# Recognition of a bacterial GCN5-related N-acetyltransferase by a minibinder

The target was a bacterial GCN5-related N-acetyltransferase.

Target sequence: MSASDIAGLAVLYKQFWGEESSSQLMTQKFKELQNNPHYIFLSAVEGNRLVGSVQGIICEELYGECKPFLVIENLVVDRQRRRQGVGRSLIAEMEKAAIKHGCYQVLFITENHRTEAVNFYSSLGFRKDTHKGFKKQLI

Starting binder sequence: RPIEIRRSYPLEDGVQVELTVTRFRDESGEEILRLEVTAKLDRATRIEILKAAAEEYNLRFSEDDAESSTSDGETRVRVDLRR

Co-folded model of the target and the binder:
Amino acid sequence: MSASDIAGLAVLYKQFWGEESSSQLMTQKFKELQNNPHYIFLSAVEGNRLVGSVQGIICEELYGECKPFLVIENLVVDRQRRRQGVGRSLIAEMEKAAIKHGCYQVLFITENHRTEAVNFYSSLGFRKDTHKGFKKQLI
Amino acid sequence: RPIEIRRSYPLEDGVQVELTVTRFRDESGEEILRLEVTAKLDRATRIEILKAAAEEYNLRFSEDDAESSTSDGETRVRVDLRR
């Protein structure tokens, strides 16, 4: 991902969540985060058009052997490019990046009613029904 | 057009590296993994980064198989790998 992807990313986020993003604030934040090796941003591109993206956050661990883990956030794929392996390719490359950073596992939280997303991640080897995720809104 | 997966990351000195990974089939139907490194670094250092990336896929290449180019002020080194 580069700063030139941010406008396209805002479009994908609106397509997926239906809400506008501030491209200006996103560009500022990306310039801050791109120099942090704990933040991994992947872009899927077709002919210079952004068609998908995923974010990974490397979390340090103060337990056992202190091996880090990676949290996946904001997997989005252009509606016209779904079911063409774009999401699979993004997650595969994110897993390689996680392994390179010494991560021993990858995790994320999704809403239970998102059956398509649940089936997608299960097809990639993510175990469902082994853990409970809890989310609390603070504002 | 084939889908490119792009990852950018800083080196310890703050130099940004872009790794582009593309999977496609050639004319014979063979699957190709294209790796491309874009960075403001010398060719030898870009080749070392490219070799390290190929190892993540359990692949190796000769430096003679890598192609260099400069376009729009960007310098790239690319290799096409077969499994």
């Amino acid at each position: 991902m580069s700063a030139s992807d941010i406008a396209g990313l805002a479009v994908l986020y609106k397509q997926f969540w239906g809400e506008e993003s501030s491209s200006q604030l996103m560009t500022q934040k990306f310039k801050e985060l791109q120099n942090n090796p704990h933040y991994i941003f992947l872009s899927a591109v077709e002919g210079n058009r952004l068609v998908g993206s995923v974010q990974g956050i490397i979390c340090e661990e103060l337990y056992g052997e202190c091996k880090p883990f990676l949290v996946i956030e904001n997997l989005v794929v252009d509606r016209q490019r779904r079911r063409q392996g774009v999401g699979r390719s993004l997650i595969a490359e994110m897993e390689k990046a996680a392994i390179k950073h010494g991560c021993y596992q990858v995790l994320f939280i999704t809403e239970n009613h998102r059956t398509e997303a649940v089936n997608f991640y299960s097809s990639l080897g993510f175990r469902k029904d082994t853990h409970k995720g809890f989310k609390k809104q603070l504002i | 057009r084939p889908i490119e997966i792009r990852r950018s990351y800083p080196l310890e000195d703050g130099v940004q590296v872009e790794l582009t990974v593309t999977r496609f089939r050639d004319e014979s139907g063979e699957e190709i993994l294209r790796l491309e490194v874009t960075a403001k670094l010398d060719r030898a250092t870009r080749i070392e980064i490219l070799k390290a990336a190929a190892e993540e896929y359990n692949l190796r290449f000769s430096e003679d198989d890598a192609e260099s180019s400069t376009s729009d002020g960007e310098t790239r080194v690319r290799v096409d790998l077969r499994r």

All structures and effects on binding described here were computed, and none was measured in an experiment.

## The amino terminus and first strand

The first trial put serine in place of the binder's Arg1 and tyrosine in place of Ser8. Predicted affinity fell far below that of the starting design. Ser1 only grazed the target's Gly47, against which arginine had rested, while Tyr8 kept serine's hydrogen bond to the backbone of target Met1. These small changes did not explain so large a loss.

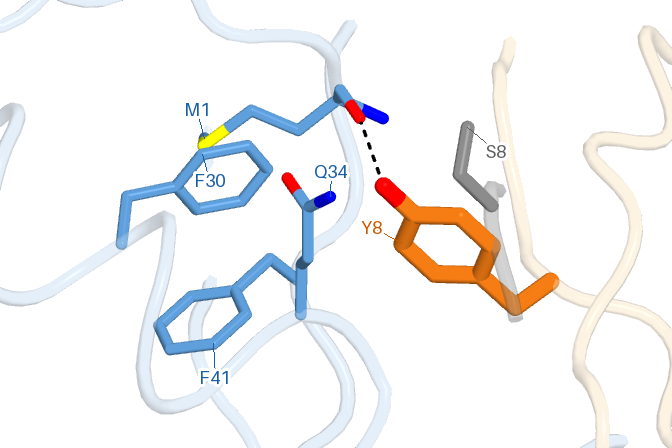
Tyrosine (orange) in place of binder Ser8 (gray), with target Met1, Phe30, Gln34 and Phe41 (blue). These views use one predicted model apiece and draw its polar contacts as dashes; the text follows the consensus of the predictions, so the two can differ.

With glutamate in place of Pro2, histidine in place of Ile5 and asparagine in place of Gln16, the starting binder's computed affinity decreased sharply. No reliable complex emerged. Ile5 had nestled among the target's Ala44, Ser89, Leu90 and Glu93, and a polar imidazole may have suited that partly hydrophobic site poorly, although the other mutations could also have contributed.

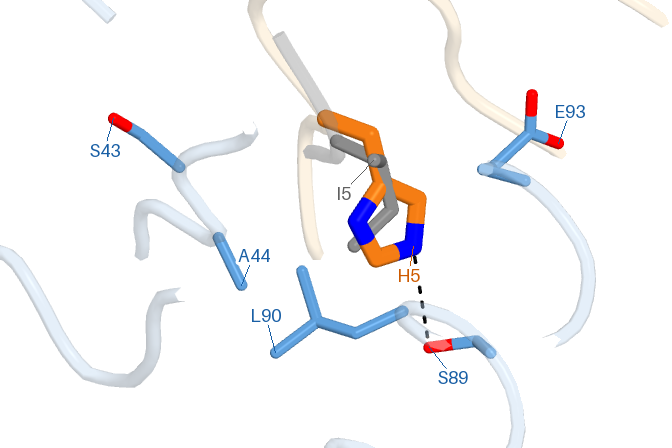
Histidine in place of binder Ile5, with target Ala44, Ser89, Leu90 and Glu93.

For tyrosine in place of the binder's Ser8 together with glutamate in place of Ala52, the predicted verdict was reduced binding. Tyr8 lay against target Met1 instead of hydrogen bonding to it. Position 52, on the binder's helix, made no lasting target contact in either form, leaving the cause uncertain.

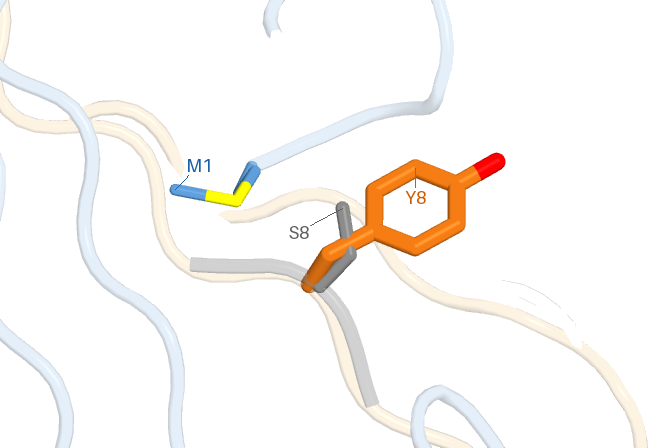
Tyrosine in place of binder Ser8, with target Met1.

Tyrosine in place of Ser8, now with alanine in place of Pro10, was predicted to enhance the starting binder's affinity, and both mutations were kept. Tyr8 settled against the target's Met1 and Phe41 and formed a main-chain hydrogen bond with Phe41, while Ala10 retained proline's contact with target Asn35. The binder also gained a salt bridge from Arg7 to target Glu93 and a hydrogen bond from the Gly14 backbone to Asn35. Proline restricts the backbone and lacks an amide hydrogen, so its removal may have let the strand pair more fully, but neither mutation was tested alone.

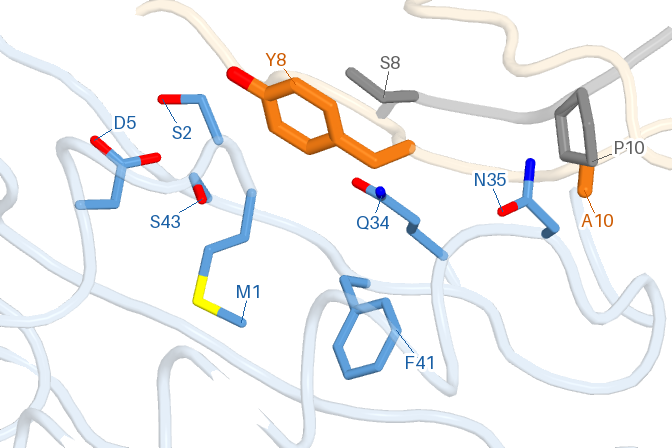
Tyrosine and alanine in place of binder Ser8 and Pro10, with target Met1, Asn35 and Phe41.

Leucine in place of the binder's Ile3 was evaluated next, and its modelled effect on binding was favorable. Both isomers contacted the target's Ala44 and Glu46 from the amino-terminal loop, but leucine also reached Val86, restoring a contact seen in the starting design. Branching farther from the backbone probably fitted this patch better. Leu3 joined Tyr8 and Ala10 in the best design so far.

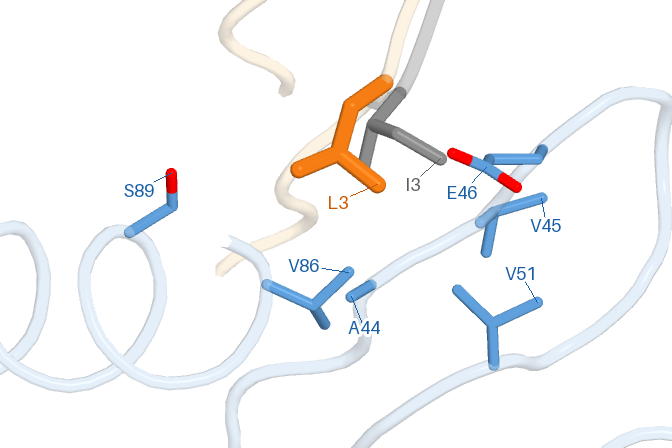
Leucine in place of binder Ile3, with target Ala44, Glu46 and Val86.

## The loops and the rim

With arginine in place of the binder's Glu12, predicted recognition of the target was much poorer than in the best design so far. The variant could not be placed reliably on the target. Glu12, in the loop after the first strand, had only brushed target Pro37, so direct contacts offered no explanation.

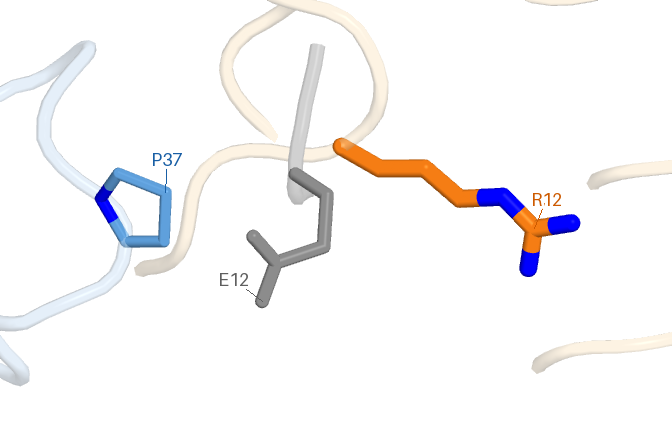
Arginine in place of binder Glu12, superimposed on the earlier design's pose, with target Pro37.

Proline in place of the binder's Glu63 left computed affinity about where it stood. Neither residue engaged the target steadily, and this loop apparently tolerated both a stiffer backbone and the loss of a charge. The mutation was not kept.

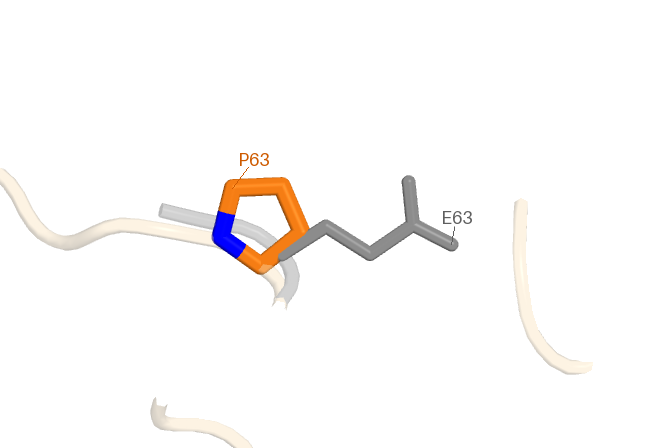
Proline in place of binder Glu63, with no target residue near enough to draw.

With asparagine in place of Gly14, on the binder's second strand, predicted affinity decreased. Glycine's backbone hydrogen bond to target Asn35 gave way to simple packing, although binder Gln16 gained a hydrogen bond to the same residue. Glycine's conformational freedom may have helped present the backbone to the target.

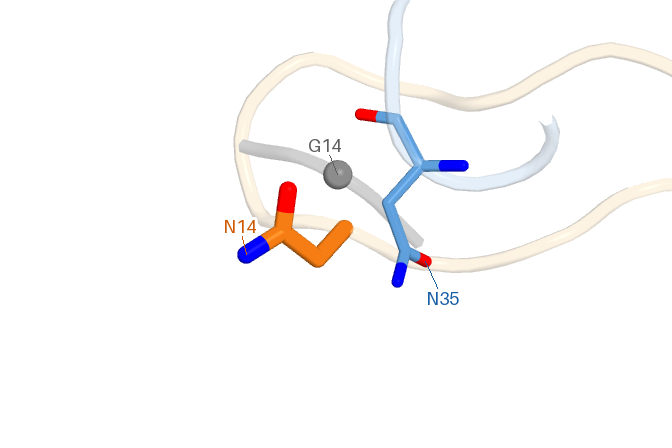
Asparagine in place of binder Gly14, with target Asn35.

The computed verdict on serine in place of the binder's Arg1, this time alone, was essentially unchanged binding. Both residues merely skimmed the target's Glu46 and Gly47, suggesting that the terminal side chain mattered little in this background. Arg1 stayed.

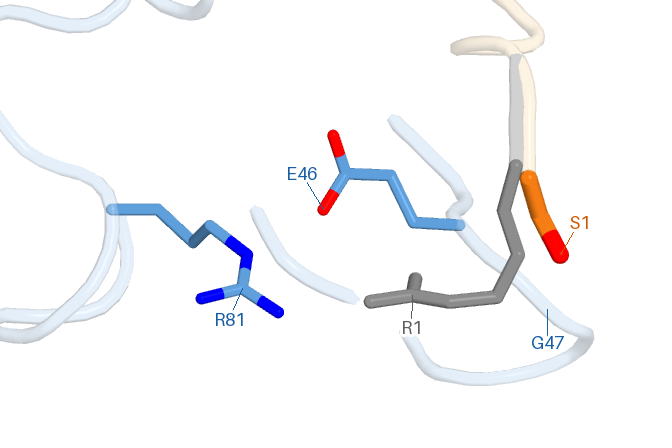
Serine in place of binder Arg1, with target Glu46, Gly47 and Arg81.

## The paired strand and its flanks

Isoleucine in place of Arg7, phenylalanine in place of Tyr9 and asparagine in place of Tyr57 were together predicted to roughly preserve the binder's affinity. Ile7 gave up the salt bridge to target Glu93 but lay against that residue and Leu42, while Phe9 remained peripheral. On the binder's helix, Asn57 hydrogen bonded to target Lys96, whereas tyrosine had bonded to Glu93. Gains and losses may have balanced, and none of the mutations was adopted.

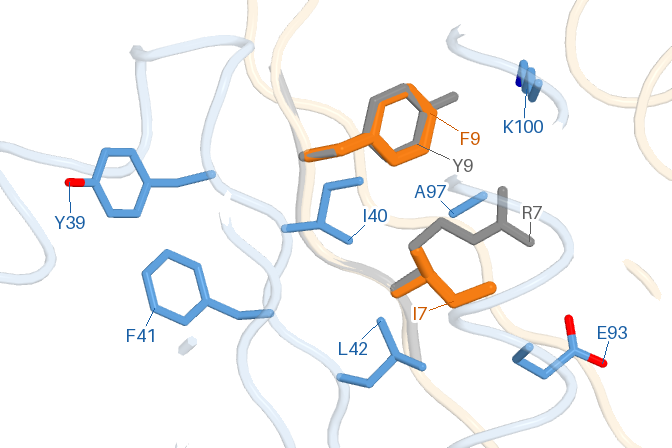
Isoleucine and phenylalanine in place of binder Arg7 and Tyr9, with target Tyr39, Ile40, Leu42 and Glu93.

The next trial put methionine in place of the binder's Glu4, lysine in place of Tyr8 and tryptophan in place of Tyr57, and the prediction was strongly unfavorable. Met4 maintained the main-chain pairing with target Val45. Lys8, however, engaged the target's Met1 and Ser2 and lost both packing and backbone bonding with Phe41. Target Glu93 lost its hydrogen bond from binder position 57 and its salt bridge with Arg7. Either region could have accounted for the decline.

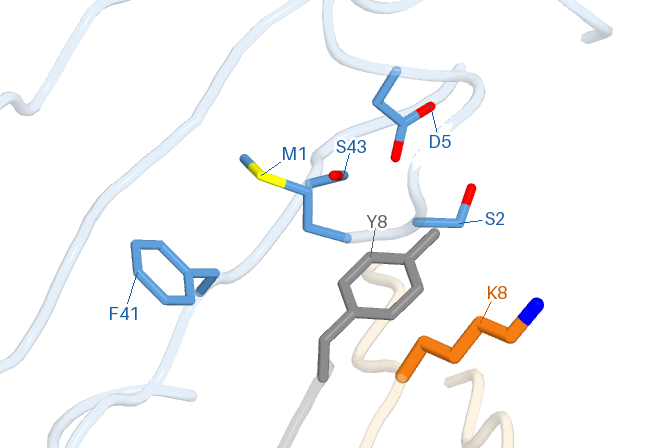
Lysine in place of binder Tyr8, with target Met1, Ser2 and Phe41.

With arginine in place of the binder's Tyr9, modelled recognition was far poorer than in the best design so far. No dependable binding arrangement was found. Tyr9 had made only glancing contact with the target's Gln34, Tyr39 and Ile40, too little to explain the result; its ring may instead have supported the binder's own strand.

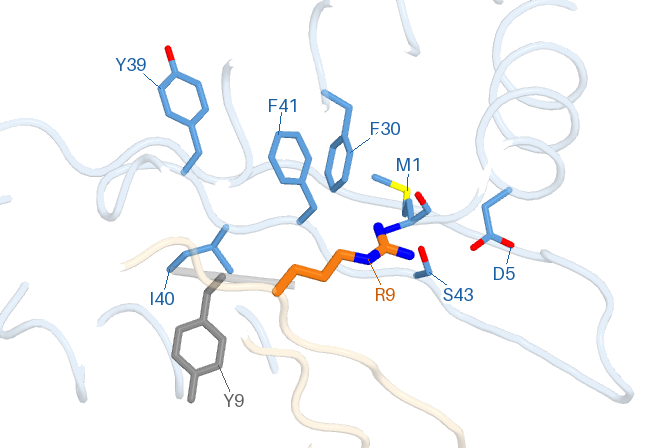
Arginine in place of binder Tyr9, superimposed on the earlier design's pose, with target Tyr39, Ile40 and Phe41.

Leucine in place of the binder's Arg7, with phenylalanine in place of Leu11, diminished predicted affinity. Leu7 retained contact with the target's Leu42 but lost Ile40, Ala97 and the salt bridge to Glu93. Phe11, at the strand's end, scarcely reached target Asn35 and Pro37 and seemingly offered little in return.

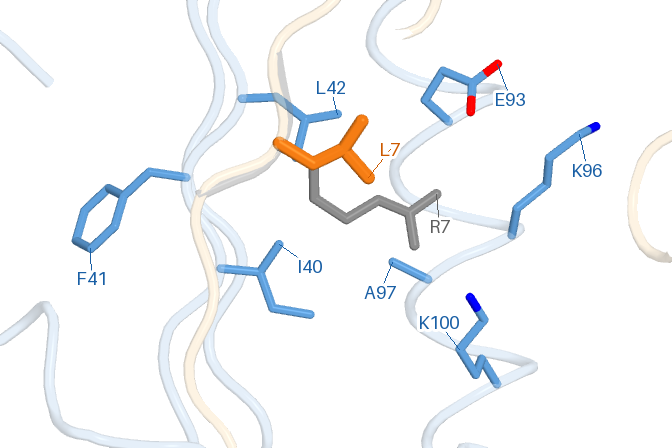
Leucine in place of binder Arg7, with target Ile40, Leu42, Glu93 and Ala97.

When the binder carried lysine in place of Glu4 and asparagine in place of Leu11, its computed affinity decreased. The backbone bond from position 4 to target Val45 survived the charge reversal, and position 11 stayed marginal beside target Pro37. Binder Arg6 no longer leaned on Val45, a possible cost that could not be assigned to either mutation.

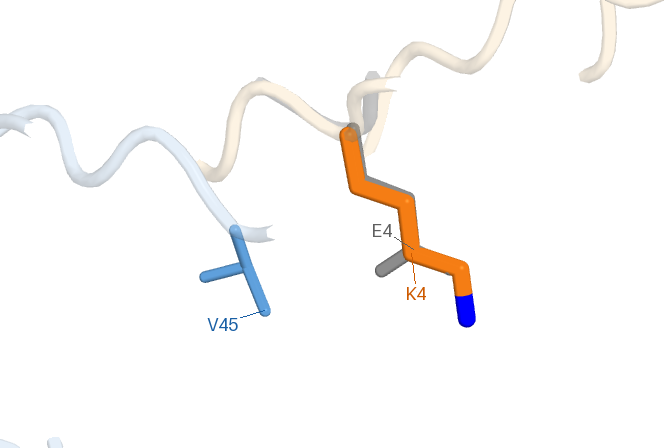
Lysine in place of binder Glu4, with target Val45.

## The target's charged helix and neighboring strand

For leucine in place of the binder's Val21, glutamine in place of Glu56 and phenylalanine in place of Tyr57, the predicted verdict was greatly reduced binding. Leu21, like valine, hardly met target Glu93. Neutral Gln56 lost the salt bridge to target Lys100 and its hold on Lys96, while Phe57 lacked the hydroxyl that had bonded to Glu93. Binder Arg7 also lost its salt bridge, and Tyr8 its backbone bond to target Phe41, suggesting that the disturbance spread to the strand.

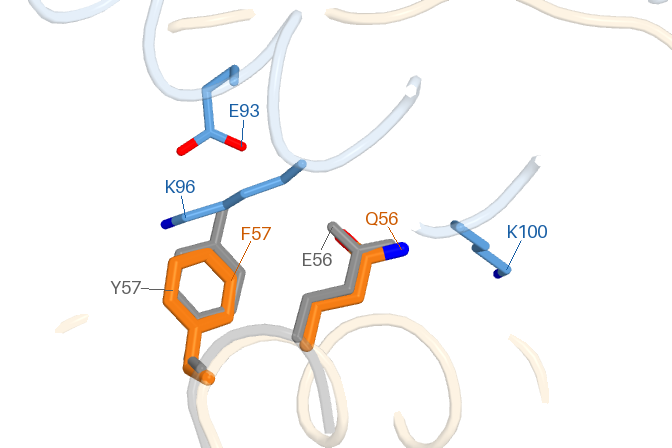
Glutamine and phenylalanine in place of binder Glu56 and Tyr57, with target Glu93, Lys96 and Lys100.

Alanine in place of Arg7, asparagine in place of Tyr8 and valine in place of Tyr9 were predicted to reduce the binder's affinity severely. Ala7 barely reached target Leu42, Asn8 bonded to the backbone of target Met1 but let go of Phe41, and Val9 had no persistent target partner. Shrinking these adjacent side chains probably stripped the strand of much of its packing surface.

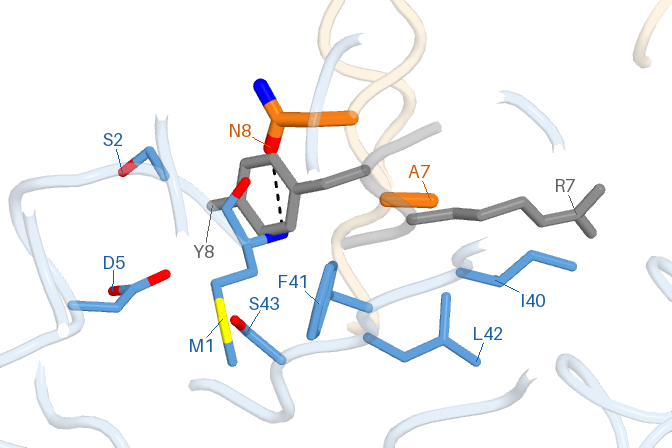
Alanine and asparagine in place of binder Arg7 and Tyr8, with target Met1, Phe41 and Leu42.

Isoleucine in place of the binder's Arg7, proline in place of Gln16 and leucine in place of Glu56 were evaluated together, and the prediction was favorable. Ile7 rested on target Leu42, and Pro16 preserved the contact with target Gln34. Leu56 lay against the target's Lys96 and Lys100, whose methylene chains offer nonpolar surface, and binder Tyr9 gained a hydrogen bond to Lys100. These contacts apparently outweighed the salt bridges surrendered, though no single mutation could be credited. All three entered the best design so far.

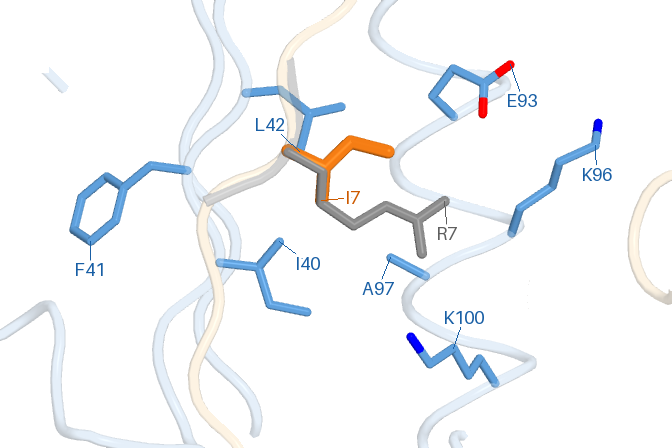
Isoleucine in place of binder Arg7, with target Leu42, Glu93, Lys96 and Lys100.

With tryptophan in place of both Arg6 and Leu11 of the binder, predicted recognition was much poorer than in the best design so far. The complex could not be modelled with confidence. Arg6 had paired its backbone with target Ser43 and lain against Val45. A bulky indole might have disturbed that pairing, but its effect could not be separated from that of Trp11.

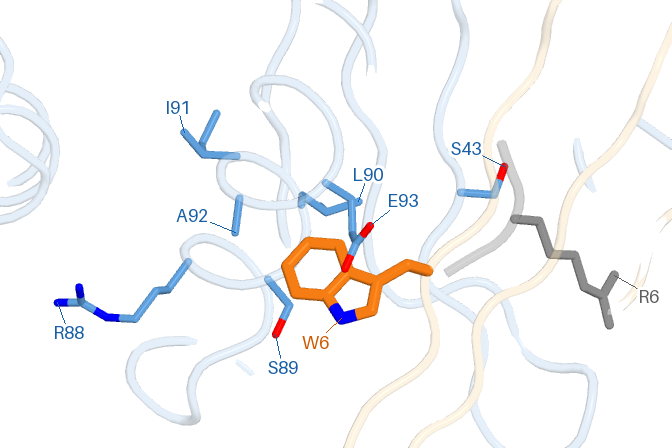
Tryptophan in place of binder Arg6, superimposed on the earlier design's pose, with target Ser43, Ser89, Leu90 and Glu93.

With aspartate in place of the binder's Tyr57, computed affinity was approximately retained. Tyrosine's hydrogen bond to target Glu93 and its packing on Glu93 and Lys96 were exchanged for a salt bridge to Lys96, while binder Leu56 slipped off target Lys100. The new ion pair plausibly offset those losses, and Tyr57 remained.

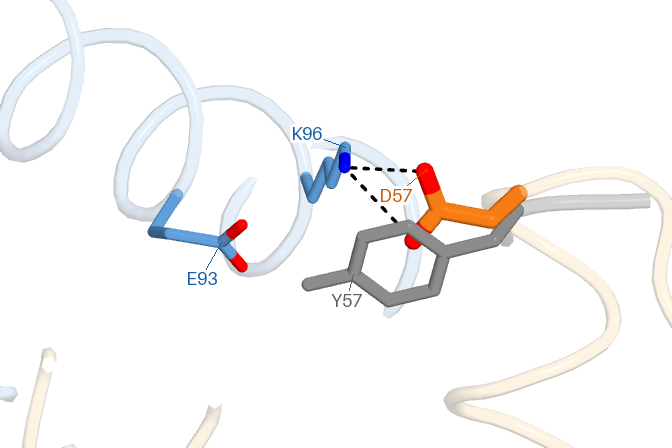
Aspartate in place of binder Tyr57, with target Glu93 and Lys96.

## The whole interface

The best design overall carried Leu3, Ile7, Tyr8, Ala10, Pro16 and Leu56. Its interface was modelled with confidence, and its predicted binding was far better than that of the starting design.

Final binder sequence: RPLEIRIYYALEDGVPVELTVTRFRDESGEEILRLEVTAKLDRATRIEILKAAAELYNLRFSEDDAESSTSDGETRVRVDLRR

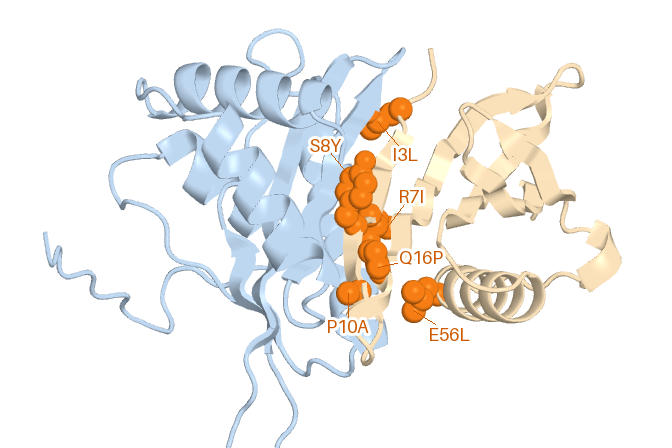
The final complex, with the target in pale blue, the binder in pale orange and side chains that differed from the start as orange spheres.

The predictions favored a binder strand whose backbone paired at positions 4, 6 and 8 with the target's Val45, Ser43 and Phe41. Aliphatic binder side chains accompanied it: Leu3 against target Ala44 and Val86, Ile5 against target Leu42 and Leu90, and Ile7 against Leu42, where arginine also served. Tyrosine at binder position 8, favored in combination with alanine at 10, covered the target's Met1, Phe30 and Phe41. Nearby, glycine was preferred to asparagine at binder position 14, and Pro16 met target Gln34.

Along the target's helix, the predictions favored packing combined with polar bonds. Binder Leu56 lay on the lysines, Tyr9 bonded to target Lys100, and the binder's Arg23 and Tyr57 engaged target Glu93. Position 57 accepted side chains that formed a polar bond to Glu93 or Lys96. The clearest mutations to avoid were arginine at binder positions 9 and 12. Histidine at 5, tryptophan at 6, lysine or asparagine at 8, replacements of Leu11, and phenylalanine or tryptophan at 57 also accompanied weaker predicted binding, although each was tested only alongside other mutations.